# Editing a nanobody against a CobW C-terminal domain protein

The target is the CobW C-terminal domain-containing protein from Leifsonia xyli, possibly just one domain of it.

Target sequence: MADAARLLEDLQRVDSAPRRPLAREQPPFAPRIPHAMLTVTQLEYASTIVVANWSGLSTAELSTVIALISHLSPQASLRVRQDAIEPWVPGETFTAGQERPGWIGLLNDDDYEPHLTDPRVAAFRYENVRPLHPVRLRRLLDRLETDAFGTVVRSAGFCRFASRPHVVAHWDHVGRMITFDPLSHDDALGDDQELLALGQDLAIIGLDLDTGGLTAALDDAALTDDELATGPTLWARLADPFPL

Starting nanobody, numbered sequentially and not by an antibody scheme: EVQLLESGGGLVQAGDSLRLSCAASGRTNIIYAMGWFRQAPGKEREFVAAIEMVLGNTYYADSVKGRFTISRDNAKNTVYLQMNSLKPEDTAIYYCAAFRRPRRDGTYLASQVNYWGQGTQVTVSS

Structure prediction before any mutation:
């Protein structure tokens, strides 16, 4: 169980702030960590989330925030409090298991059921078996940074770069930060092991999403028919600006 | 979401050739492999051939190796089965199949098929 009350104020900020020192001295040139990135990652794993400091929000703004939290952390017990004297509303029965982020549930189709919804909050799954063209992916990410498809708050899952077609990478996108980490190499799998992904398998959660536009842009970042036909030896020669 | 449309079936004589086509439409980017199964009267569907849509690897049942060739045209989202040296025992309804995931042991089973076509009849007379 995590105390989200200290971090809830960060959900109401839309700008970057200097990194808070969480424990120890920061290095002299430590990069700034966006408020949204810290808040989103902590909410995803919380078992209980208390929404406080909401009295300055309109009813519509509160509905959007609660729905977003419900999509990011669908298994968490959610409470709305104005002060410490408000009654604790007992959550539903909690399993003893590990809490799962909403993006994991969305990729599994089994347990993704956010308790609260709002017209501005959307979540969807994107799949494509074709590997990504690294240069076109770089261009897509630049467009995401400008909110060209609405505000993508969270996207996560698996992908493949055509330049490294036998490696599955973890796509980990929170706010304006994205990382790609290699997870598995196809040659290292035994005959009885399954691939984590064939191409892209992404959960995408955000505000005012242009789902059709984002899907089309993701498709355009994948190899074309002519590029597929050249084969993986030639794909490996593609310029790749990503450190994998 | 994915639709498969077969064509090219018919009646031929033993020793003849026939080419089946299967066109995929809809969300074709989720398809790992396409292939063919066949069902003779009173028998279960059996695997014939498959091709991977990205890497192009091909797989054949032992009963058709050397006689049948599977190929693809990704621009048309179409898979072809060239059937040569046809025998009366090749008489069956041929079903196009699409798979979203590979089989770990490299085999293709009917229970793994995510999308089926409606089938096309191939009849080989002696």
């Amino acid at each position: 169980m995590a105390d989200a009350a200290r971090l809830l104020e960060d959900l109401q900020r839309v700008d970057s702030a200097p990194r808070r020192p969480l424990a120890r001295e920061q290095p002299p040139f430590a990069p700034r960590i966006p408020h949204a990135m810290l808040t989103v990652t902590q909410l995803e794993y919380a078992s209980t989330i208390v929404v406080a400091n909401w009295s300055g929000l309109s009813t519509a703004e509160l509905s959007t925030v609660i729905a977003l939290i419900s999509h990011l952390s669908p298994q968490a017990s959610l409470r709305v409090r104005q002060d410490a004297i408000e009654p604790w509303v007992p959550g539903e029965t909690f399993t003893a298991g590990q809490e799962r982020p909403g993006w994991i549930g969305l990729l599994n189709d089994d347990d993704y059921e956010p308790h609260l919804t709002d017209p501005r909050v959307a979540a969807f799954r994107y799949e494509n078996v074709r590997p990504l063209h690294p240069v076109r992916l770089r261009r897509l990410l630049d467009r995401l940074e400008t909110d060209a498809f609405g505000t993508v708050v969270r996207s996560a899952g698996f992908c493949r770069f055509a330049s490294r077609p036998h490696v599955v990478a973890h796509w980990d996108h929170v706010g304006r930060m994205i990382t790609f980490d290699p997870l598995s190499h196809d040659d290292a799998l035994g005959d009885d092991q399954e691939l984590l992904a064939l191409g892209q398998d992404l959960a995408i959660i955000g505000l005012d999403l242009d789902t059709g536009g984002l899907t089309a842009a993701l498709d355009d970042a994948a190899l074309t028919d002519d590029e597929l036909a050249t084969g993986p030896t030639l794909w490996a020669r593609l310029a790749d600006p990503f450190p994998l | 979401e994915v639709q498969l449309l077969e064509s090219g079936g018919g009646l031929v004589q033993a020793g003849d050739s026939l080419r089946l086509s299967c066109a995929a439409s809809g969300r074709t980017n989720i398809i790992y492999a396409m292939g063919w199964f066949r069902q003779a009267p009173g028998k279960e569907r059996e695997f014939v051939a498959a091709i991977e849509m990205v890497l192009g690897n091909t797989y054949y049942a032992d009963s058709v190796k050397g006689r049948f060739t599977i190929s693809r045209d990704n621009a048309k989202n179409t898979v072809y089965l060239q059937m040569n040296s046809l025998k009366p025992e090749d008489t069956a309804i041929y079903y196009c199949a699409a798979f979203r995931r590979p089989r770990r042991d490299g085999t293709y089973l009917a229970s793994q098929v995510n999308y089926w076509g409606q089938g096309t009849q191939v009849t080989v007379s002696s």

Every structure and binding effect described here was computed, and none was measured.

## Variant 1: Arg100Ser

Arg100Ser, in the nanobody's CDR3, left computed binding about level with the starting design. Arg100 had formed a salt bridge with the target's Glu127, whereas the short, neutral serine found no lasting partner.

Other nanobody residues may have made up the difference. Arg27 gained a hydrogen bond to the backbone of the target's Glu127 and a salt bridge with its Asp219, while Pro102 settled against the target's Leu195. The starting design stayed in place.

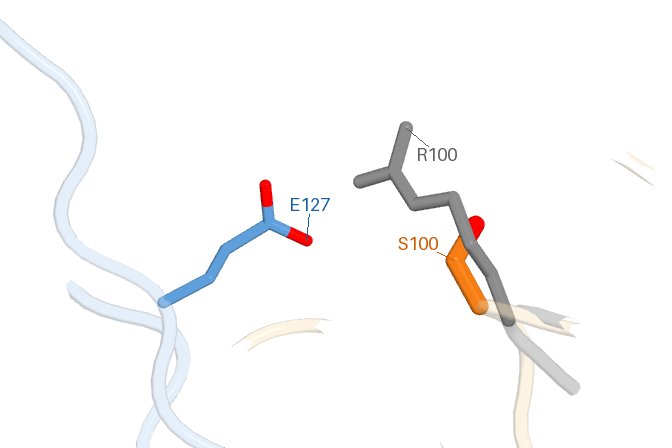
Arg100Ser beside the target's Glu127, with the old side chain in gray, the new one in orange and target residues in blue. Dashes in these pictures mark polar contacts in a single prediction; only those that persist from model to model count as bonds in the text.

## Variant 2: Met53Tyr

With Met53Tyr in CDR2, the nanobody came out ahead in the prediction. The methionine had made no consistent contact with the target. Tyrosine lay against the target's Val129, Arg130 and Leu228 and formed a hydrogen bond with its Asp225.

That patch mixes nonpolar surface with charged groups, which plausibly suits tyrosine: the ring can cover hydrocarbon, including the stem of an arginine, while the hydroxyl can pair with a carboxylate. This variant became the best design so far.

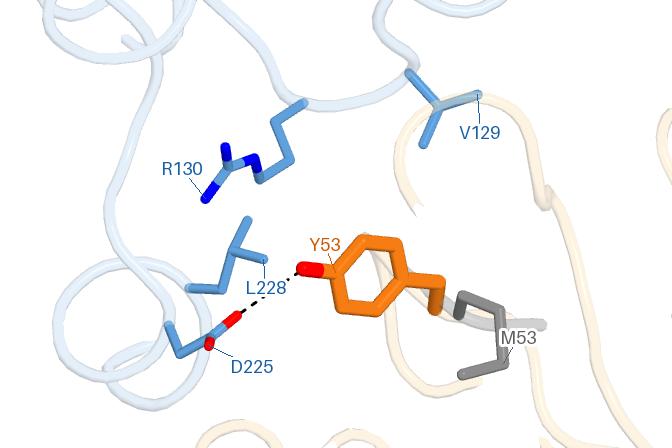
Met53Tyr with the target's Val129, Arg130, Asp225 and Leu228.

## Variant 3: Asn29Ser

Asn29Ser, in CDR1, made little difference in silico. Asn29 had rested against the target's Asn128, with a hydrogen bond to Arg130 and a backbone-to-backbone hydrogen bond to Val129. Serine kept the Asn128 contact and the backbone pairing, and exchanged the Arg130 bond for one to the backbone of the target's Glu127.

A main-chain hydrogen bond does not need a particular side chain, which may explain the tolerance. The edit was not carried forward.

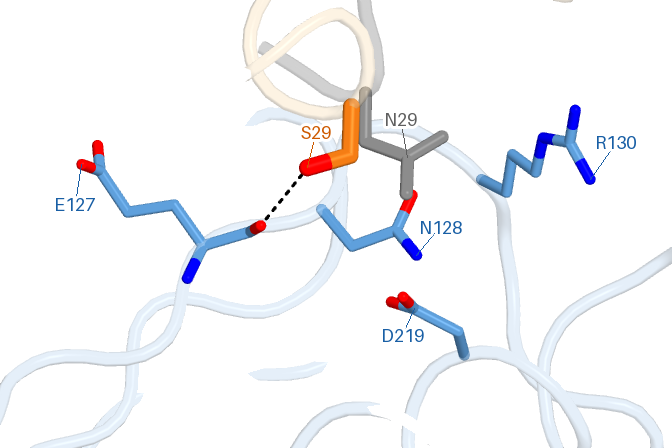
Asn29Ser with the target's Glu127, Asn128, Arg130 and Asp219.

## Variant 4: Tyr53Pro

Tyr53Pro sent computed binding down sharply from the best design so far. Proline retained none of the tyrosine's contacts with the target's Val129, Arg130, Leu228 and Asp225. The nanobody's Arg27 also lost a salt bridge with the target's Glu127, bonding to that residue's backbone instead, and its Arg104 gained a hydrogen bond to the backbone of the target's Gly190.

Beyond removing the aromatic ring, proline restricts the main chain and lacks an amide hydrogen, so it may have disturbed the shape of CDR2. Tyr53 stayed.

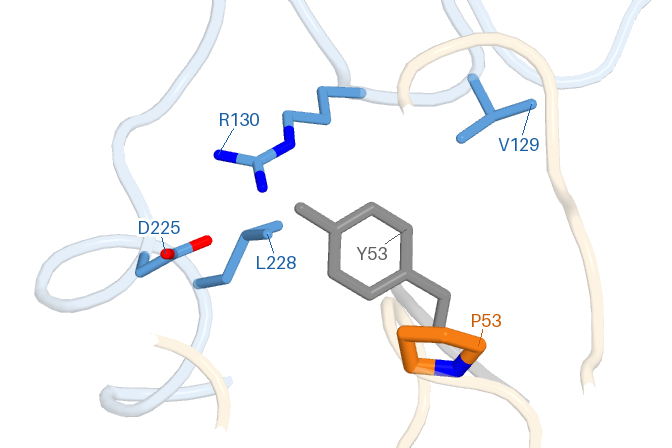
Tyr53Pro with the target's Val129, Arg130, Asp225 and Leu228.

## Variant 5: Tyr53Gln

Glutamine at the same CDR2 position, Tyr53Gln, performed about as well in silico as the best design so far. It only grazed the target's Val129, Arg130 and Leu228, and the hydrogen bond to Asp225 was gone. In CDR3, the nanobody's Arg104 picked up a hydrogen bond to the backbone of the target's Gln193.

Such light contact does not readily explain an even result, though the new CDR3 bond may have helped. Either way, an aromatic ring was not essential here in the prediction. With no clear gain, the design kept its tyrosine.

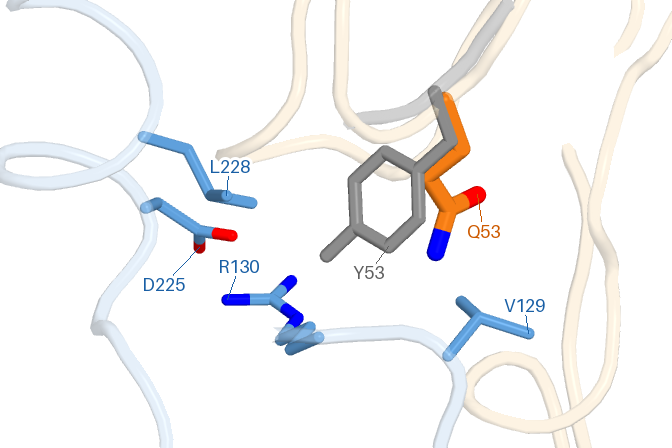
Tyr53Gln with the target's Val129, Arg130, Asp225 and Leu228.

## Variant 6: Val54Ile

Val54Ile, the next position along CDR2, came out behind in the prediction. Valine had nestled against the target's Val129 and Trp235. Isoleucine touched both and extended to Arg130 and Leu228, while the nanobody's Arg104 gained contact with the target's Leu195 and a hydrogen bond to its Gly190 backbone.

Touching more of the target did not mean fitting it better. One possible reading is that valine already filled the space, and the extra carbon crowded a surface that the nanobody's Tyr53 also used. The edit was dropped.

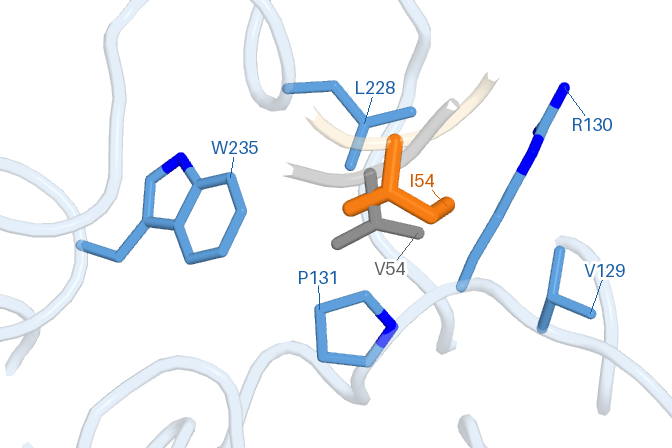
Val54Ile with the target's Val129, Arg130, Pro131, Leu228 and Trp235.

## Variant 7: Tyr32Leu

The CDR1 edit Tyr32Leu underperformed the best design so far by a wide margin in silico. Tyr32 had leaned against the target's Leu198. With leucine, the prediction could not place the nanobody on the target with confidence, so there were no dependable new contacts to compare.

Leucine might seem a natural partner for another leucine, but hydrophobicity alone was apparently not enough. The flat ring or hydroxyl of tyrosine may have supplied something that a branched chain could not. Tyr32 was retained.

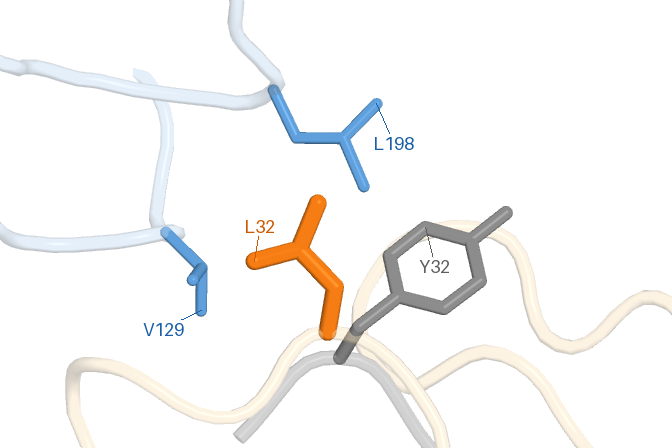
Tyr32Leu with the target's Val129 and Leu198.

## Variant 8: Ile30Arg

Computed binding fell steeply with Ile30Arg, also in CDR1. Isoleucine had sat against the target's Glu127, and arginine formed a salt bridge with it. At the same time, the nanobody's Arg27 lost its own bridge to Glu127, and its Arg104 gained contact and a backbone hydrogen bond with the target's Leu189.

The new charge pair thus replaced an existing one. Giving up a compact hydrophobic side chain and adding positive charge near another arginine may both have been costly, although the contacts do not establish why the drop was so large. Ile30 stayed.

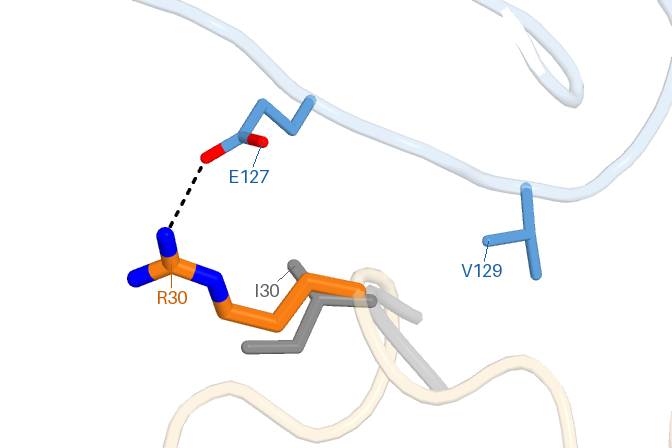
Ile30Arg with the target's Glu127 and Val129.

## Variant 9: Tyr32Glu

Tyr32Glu finished behind the best design so far in the prediction. Glutamate still touched the target's Leu198, as tyrosine had, but CDR3 contacts shifted. The nanobody's Arg101 formed a salt bridge with the target's Asp201 while also approaching its like-charged Arg125. The nanobody's Arg103 bonded to the backbone of the target's Asp192.

A carboxylate is a poor companion for a nonpolar side chain. Yet uncharged leucine had fared worse still, so the common problem was more probably the loss of tyrosine itself. The edit was set aside.

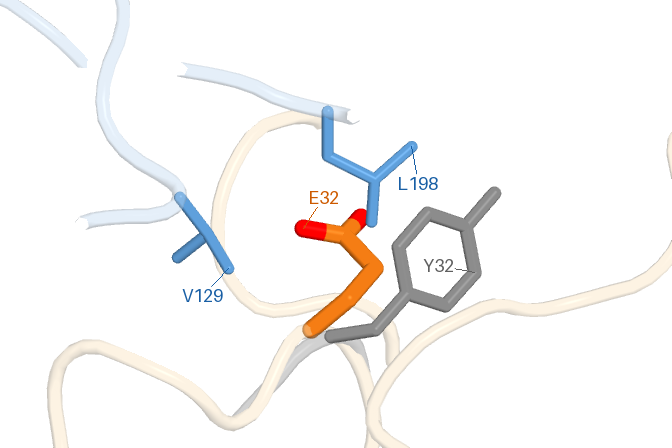
Tyr32Glu with the target's Val129 and Leu198.

## Variant 10: Asn29Asp

Asn29Asp lowered computed binding. Aspartate preserved the contact with the target's Asn128 and the backbone pairing with Val129, and turned the hydrogen bond with Arg130 into a salt bridge. It also placed a negative charge near the target's Asp219.

Elsewhere, the nanobody's Arg27 traded its salt bridge with the target's Glu127 for a backbone hydrogen bond. Its Arg104 touched the target's Leu189 and bonded to the backbone of Asp186. Since neutral serine had been tolerated at position 29, repulsion from Asp219 is a reasonable suspect. The design kept Asn29.

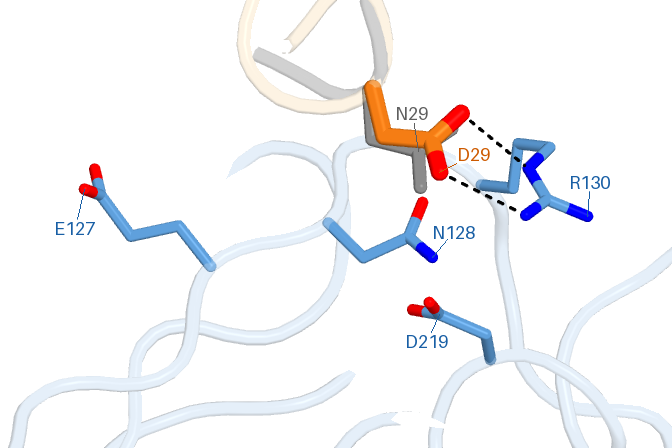
Asn29Asp with the target's Glu127, Asn128, Arg130 and Asp219.

## Variant 11: Tyr53Asn

In silico, Tyr53Asn underperformed the best design so far. Asparagine made no persistent contact with the target, giving up the tyrosine's hold on Val129, Arg130, Leu228 and Asp225. The nanobody's Arg104 gained a hydrogen bond to the backbone of the target's Gly190.

Asparagine is one carbon shorter than glutamine, which had just reached this patch and held level. Methionine, asparagine and proline all failed to engage it and all trailed tyrosine, suggesting that making some contact here mattered. Tyr53 remained.

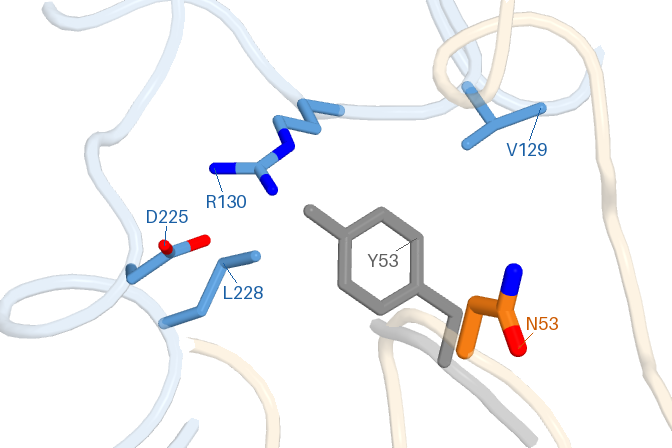
Tyr53Asn with the target's Val129, Arg130, Asp225 and Leu228.

## Variant 12: Leu55Asn

Computed binding went down with Leu55Asn in CDR2. Leucine had lain against the target's Pro232 and Trp235, and asparagine did not stay in touch with either. The nanobody's Arg27 moved its salt bridge from the target's Glu127 to Asp219 and bonded to the Glu127 backbone.

Proline and tryptophan rings present a largely nonpolar surface, which a small polar amide is probably ill suited to cover. The edit was not kept.

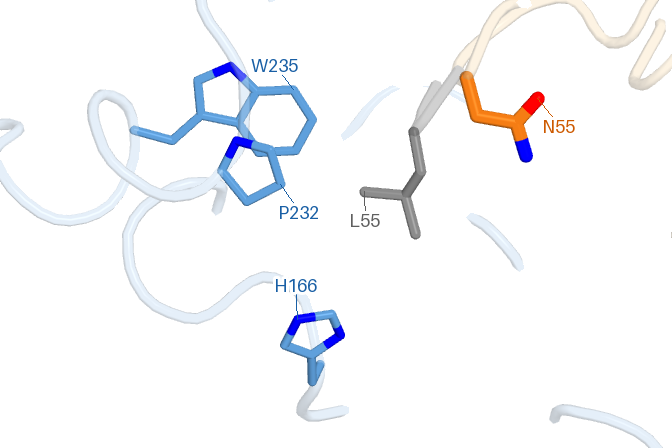
Leu55Asn with the target's His166, Pro232 and Trp235.

## Variant 13: Val54Phe

Val54Phe left the nanobody far behind the best design so far in the prediction. Where valine had fitted against the target's Val129 and Trp235, phenylalanine yielded no trustworthy model of the bound arrangement.

No particular clash can therefore be identified. Still, isoleucine had been unfavorable and the much bulkier phenylalanine was more so, a pattern consistent with limited room at this position. Val54 stayed.

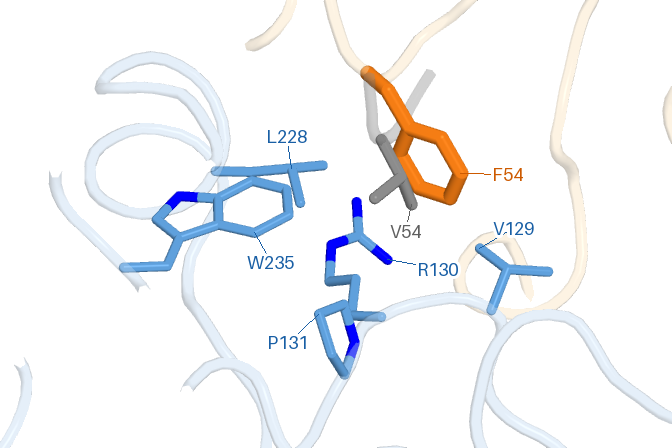
Val54Phe with the target's Val129, Arg130, Pro131, Leu228 and Trp235.

## Variant 14: Leu55Tyr

Leu55Tyr outperformed the best design so far in silico. Tyrosine maintained the leucine's contacts with the target's Pro232 and Trp235 and also reached its His166.

All of these target side chains contain rings, and a broad aromatic face is a plausible match for them. Together with the asparagine result, this suggested that position 55 rewarded covering more of that surface. The variant, carrying both Met53Tyr and Leu55Tyr, became the best design so far.

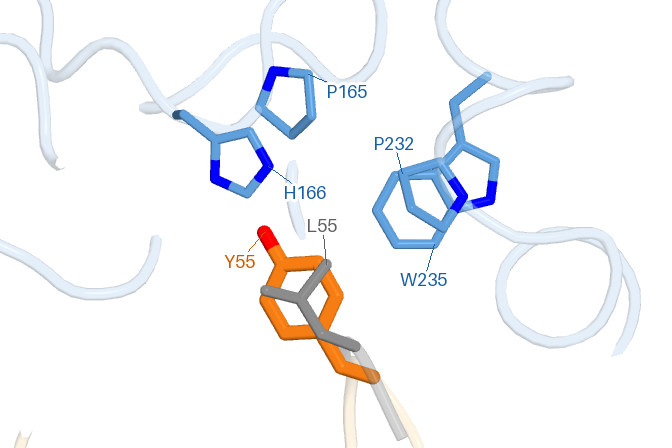
Leu55Tyr with the target's Pro165, His166, Pro232 and Trp235.

## Variant 15: Asn29Leu

Asn29Leu produced no clear change in computed binding. In the design carrying Tyr55, Asn29 had hydrogen-bonded to the target's Asp219. Leucine lost that bond but rested against Asp219 and Arg130, keeping the Asn128 contact and the backbone pairing with Val129.

Elsewhere in the nanobody, Arg27 gained a salt bridge with the target's Asp219 and a bond to its Glu127 backbone, and Tyr53 bonded to the target's Arg130. The nanobody's Arg101 lost its hydrogen bond to the target's Leu195 backbone. Position 29 seemed to accept quite different neutral side chains, and the asparagine was left in place.

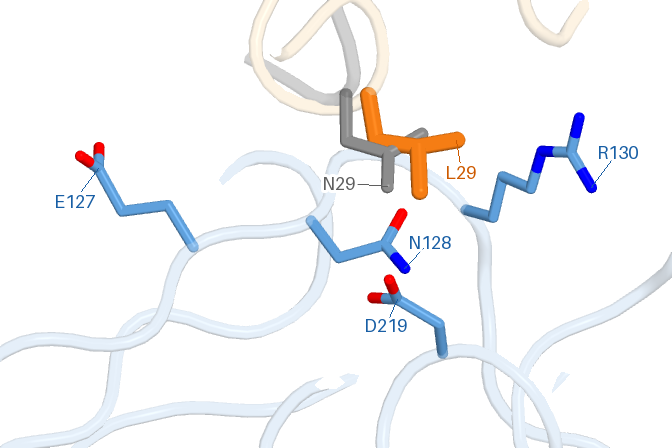
Asn29Leu with the target's Glu127, Asn128, Arg130 and Asp219.

## Variant 16: Arg27Lys

Arg27Lys, in CDR1, came out roughly even with the best design so far in the prediction. Arginine had formed a salt bridge with the target's Glu127, while lysine, despite carrying the same charge, settled on no partner.

The bridge apparently contributed little on its own, perhaps because the nanobody's Arg100 could also pair with Glu127. That cautions against blaming earlier declines solely on its loss. The edit was not adopted.

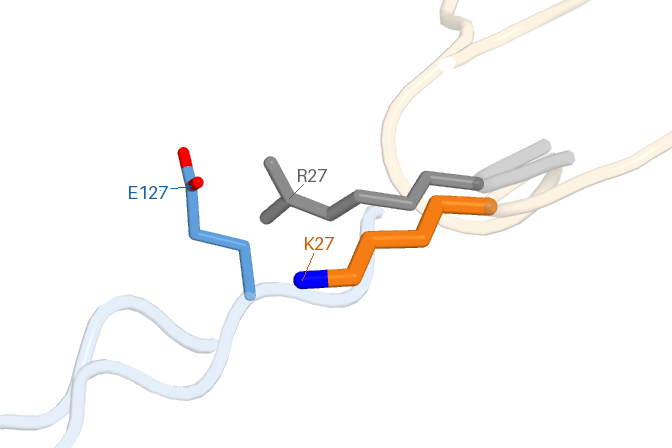
Arg27Lys beside the target's Glu127.

## What the predictions favor against this target

The best design overall carried Met53Tyr and Leu55Tyr. It came out far ahead of the starting nanobody in the prediction, and its interface was modelled with confidence.

Final sequence: EVQLLESGGGLVQAGDSLRLSCAASGRTNIIYAMGWFRQAPGKEREFVAAIEYVYGNTYYADSVKGRFTISRDNAKNTVYLQMNSLKPEDTAIYYCAAFRRPRRDGTYLASQVNYWGQGTQVTVSS

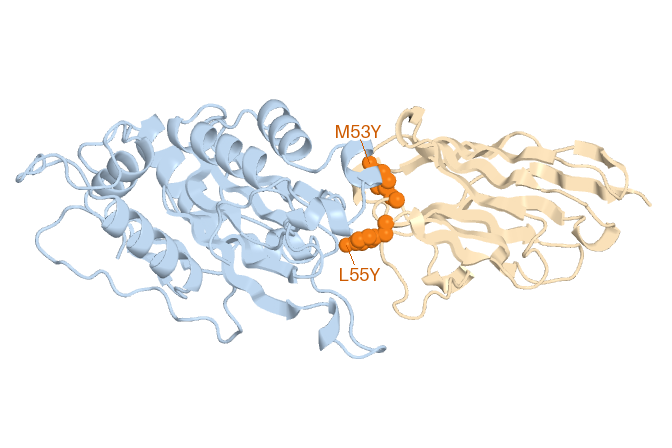
The whole final complex, with the target in pale blue, the nanobody in pale orange and the side chains that differ from the start as orange spheres.

Both predicted gains came from CDR2, where the predictions favor a small hydrophobic residue between two tyrosines. The nanobody's Tyr53 covered the target's Val129, Arg130 and Leu228 and bonded to Asp225, with glutamine the only alternative tried that kept pace. Val54 suited the target's Val129 and Trp235 better than either larger replacement. At position 55, tyrosine against the target's His166, Pro232 and Trp235 did better than leucine, which did better than asparagine.

In CDR1, the predictions favor keeping Tyr32 against the target's Leu198 and Ile30 against its Glu127. Position 29, whose backbone paired with the target's Val129, worked with each neutral side chain tried. The salt bridges from the nanobody's Arg27 and Arg100 to the target's Glu127 each looked dispensable when tested separately. The rest of the CDR3 contact, around the target's Leu189, Gly190, Leu195 and Leu198, was never edited directly, nor was framework Asn74 against the target's Asp225.

The predictions argue against proline or asparagine at nanobody position 53, extra bulk at 54, a small polar residue at 55, and leucine or glutamate at 32. They also disfavor aspartate at 29 and arginine at 30, where computed binding went down even though each formed a new salt bridge.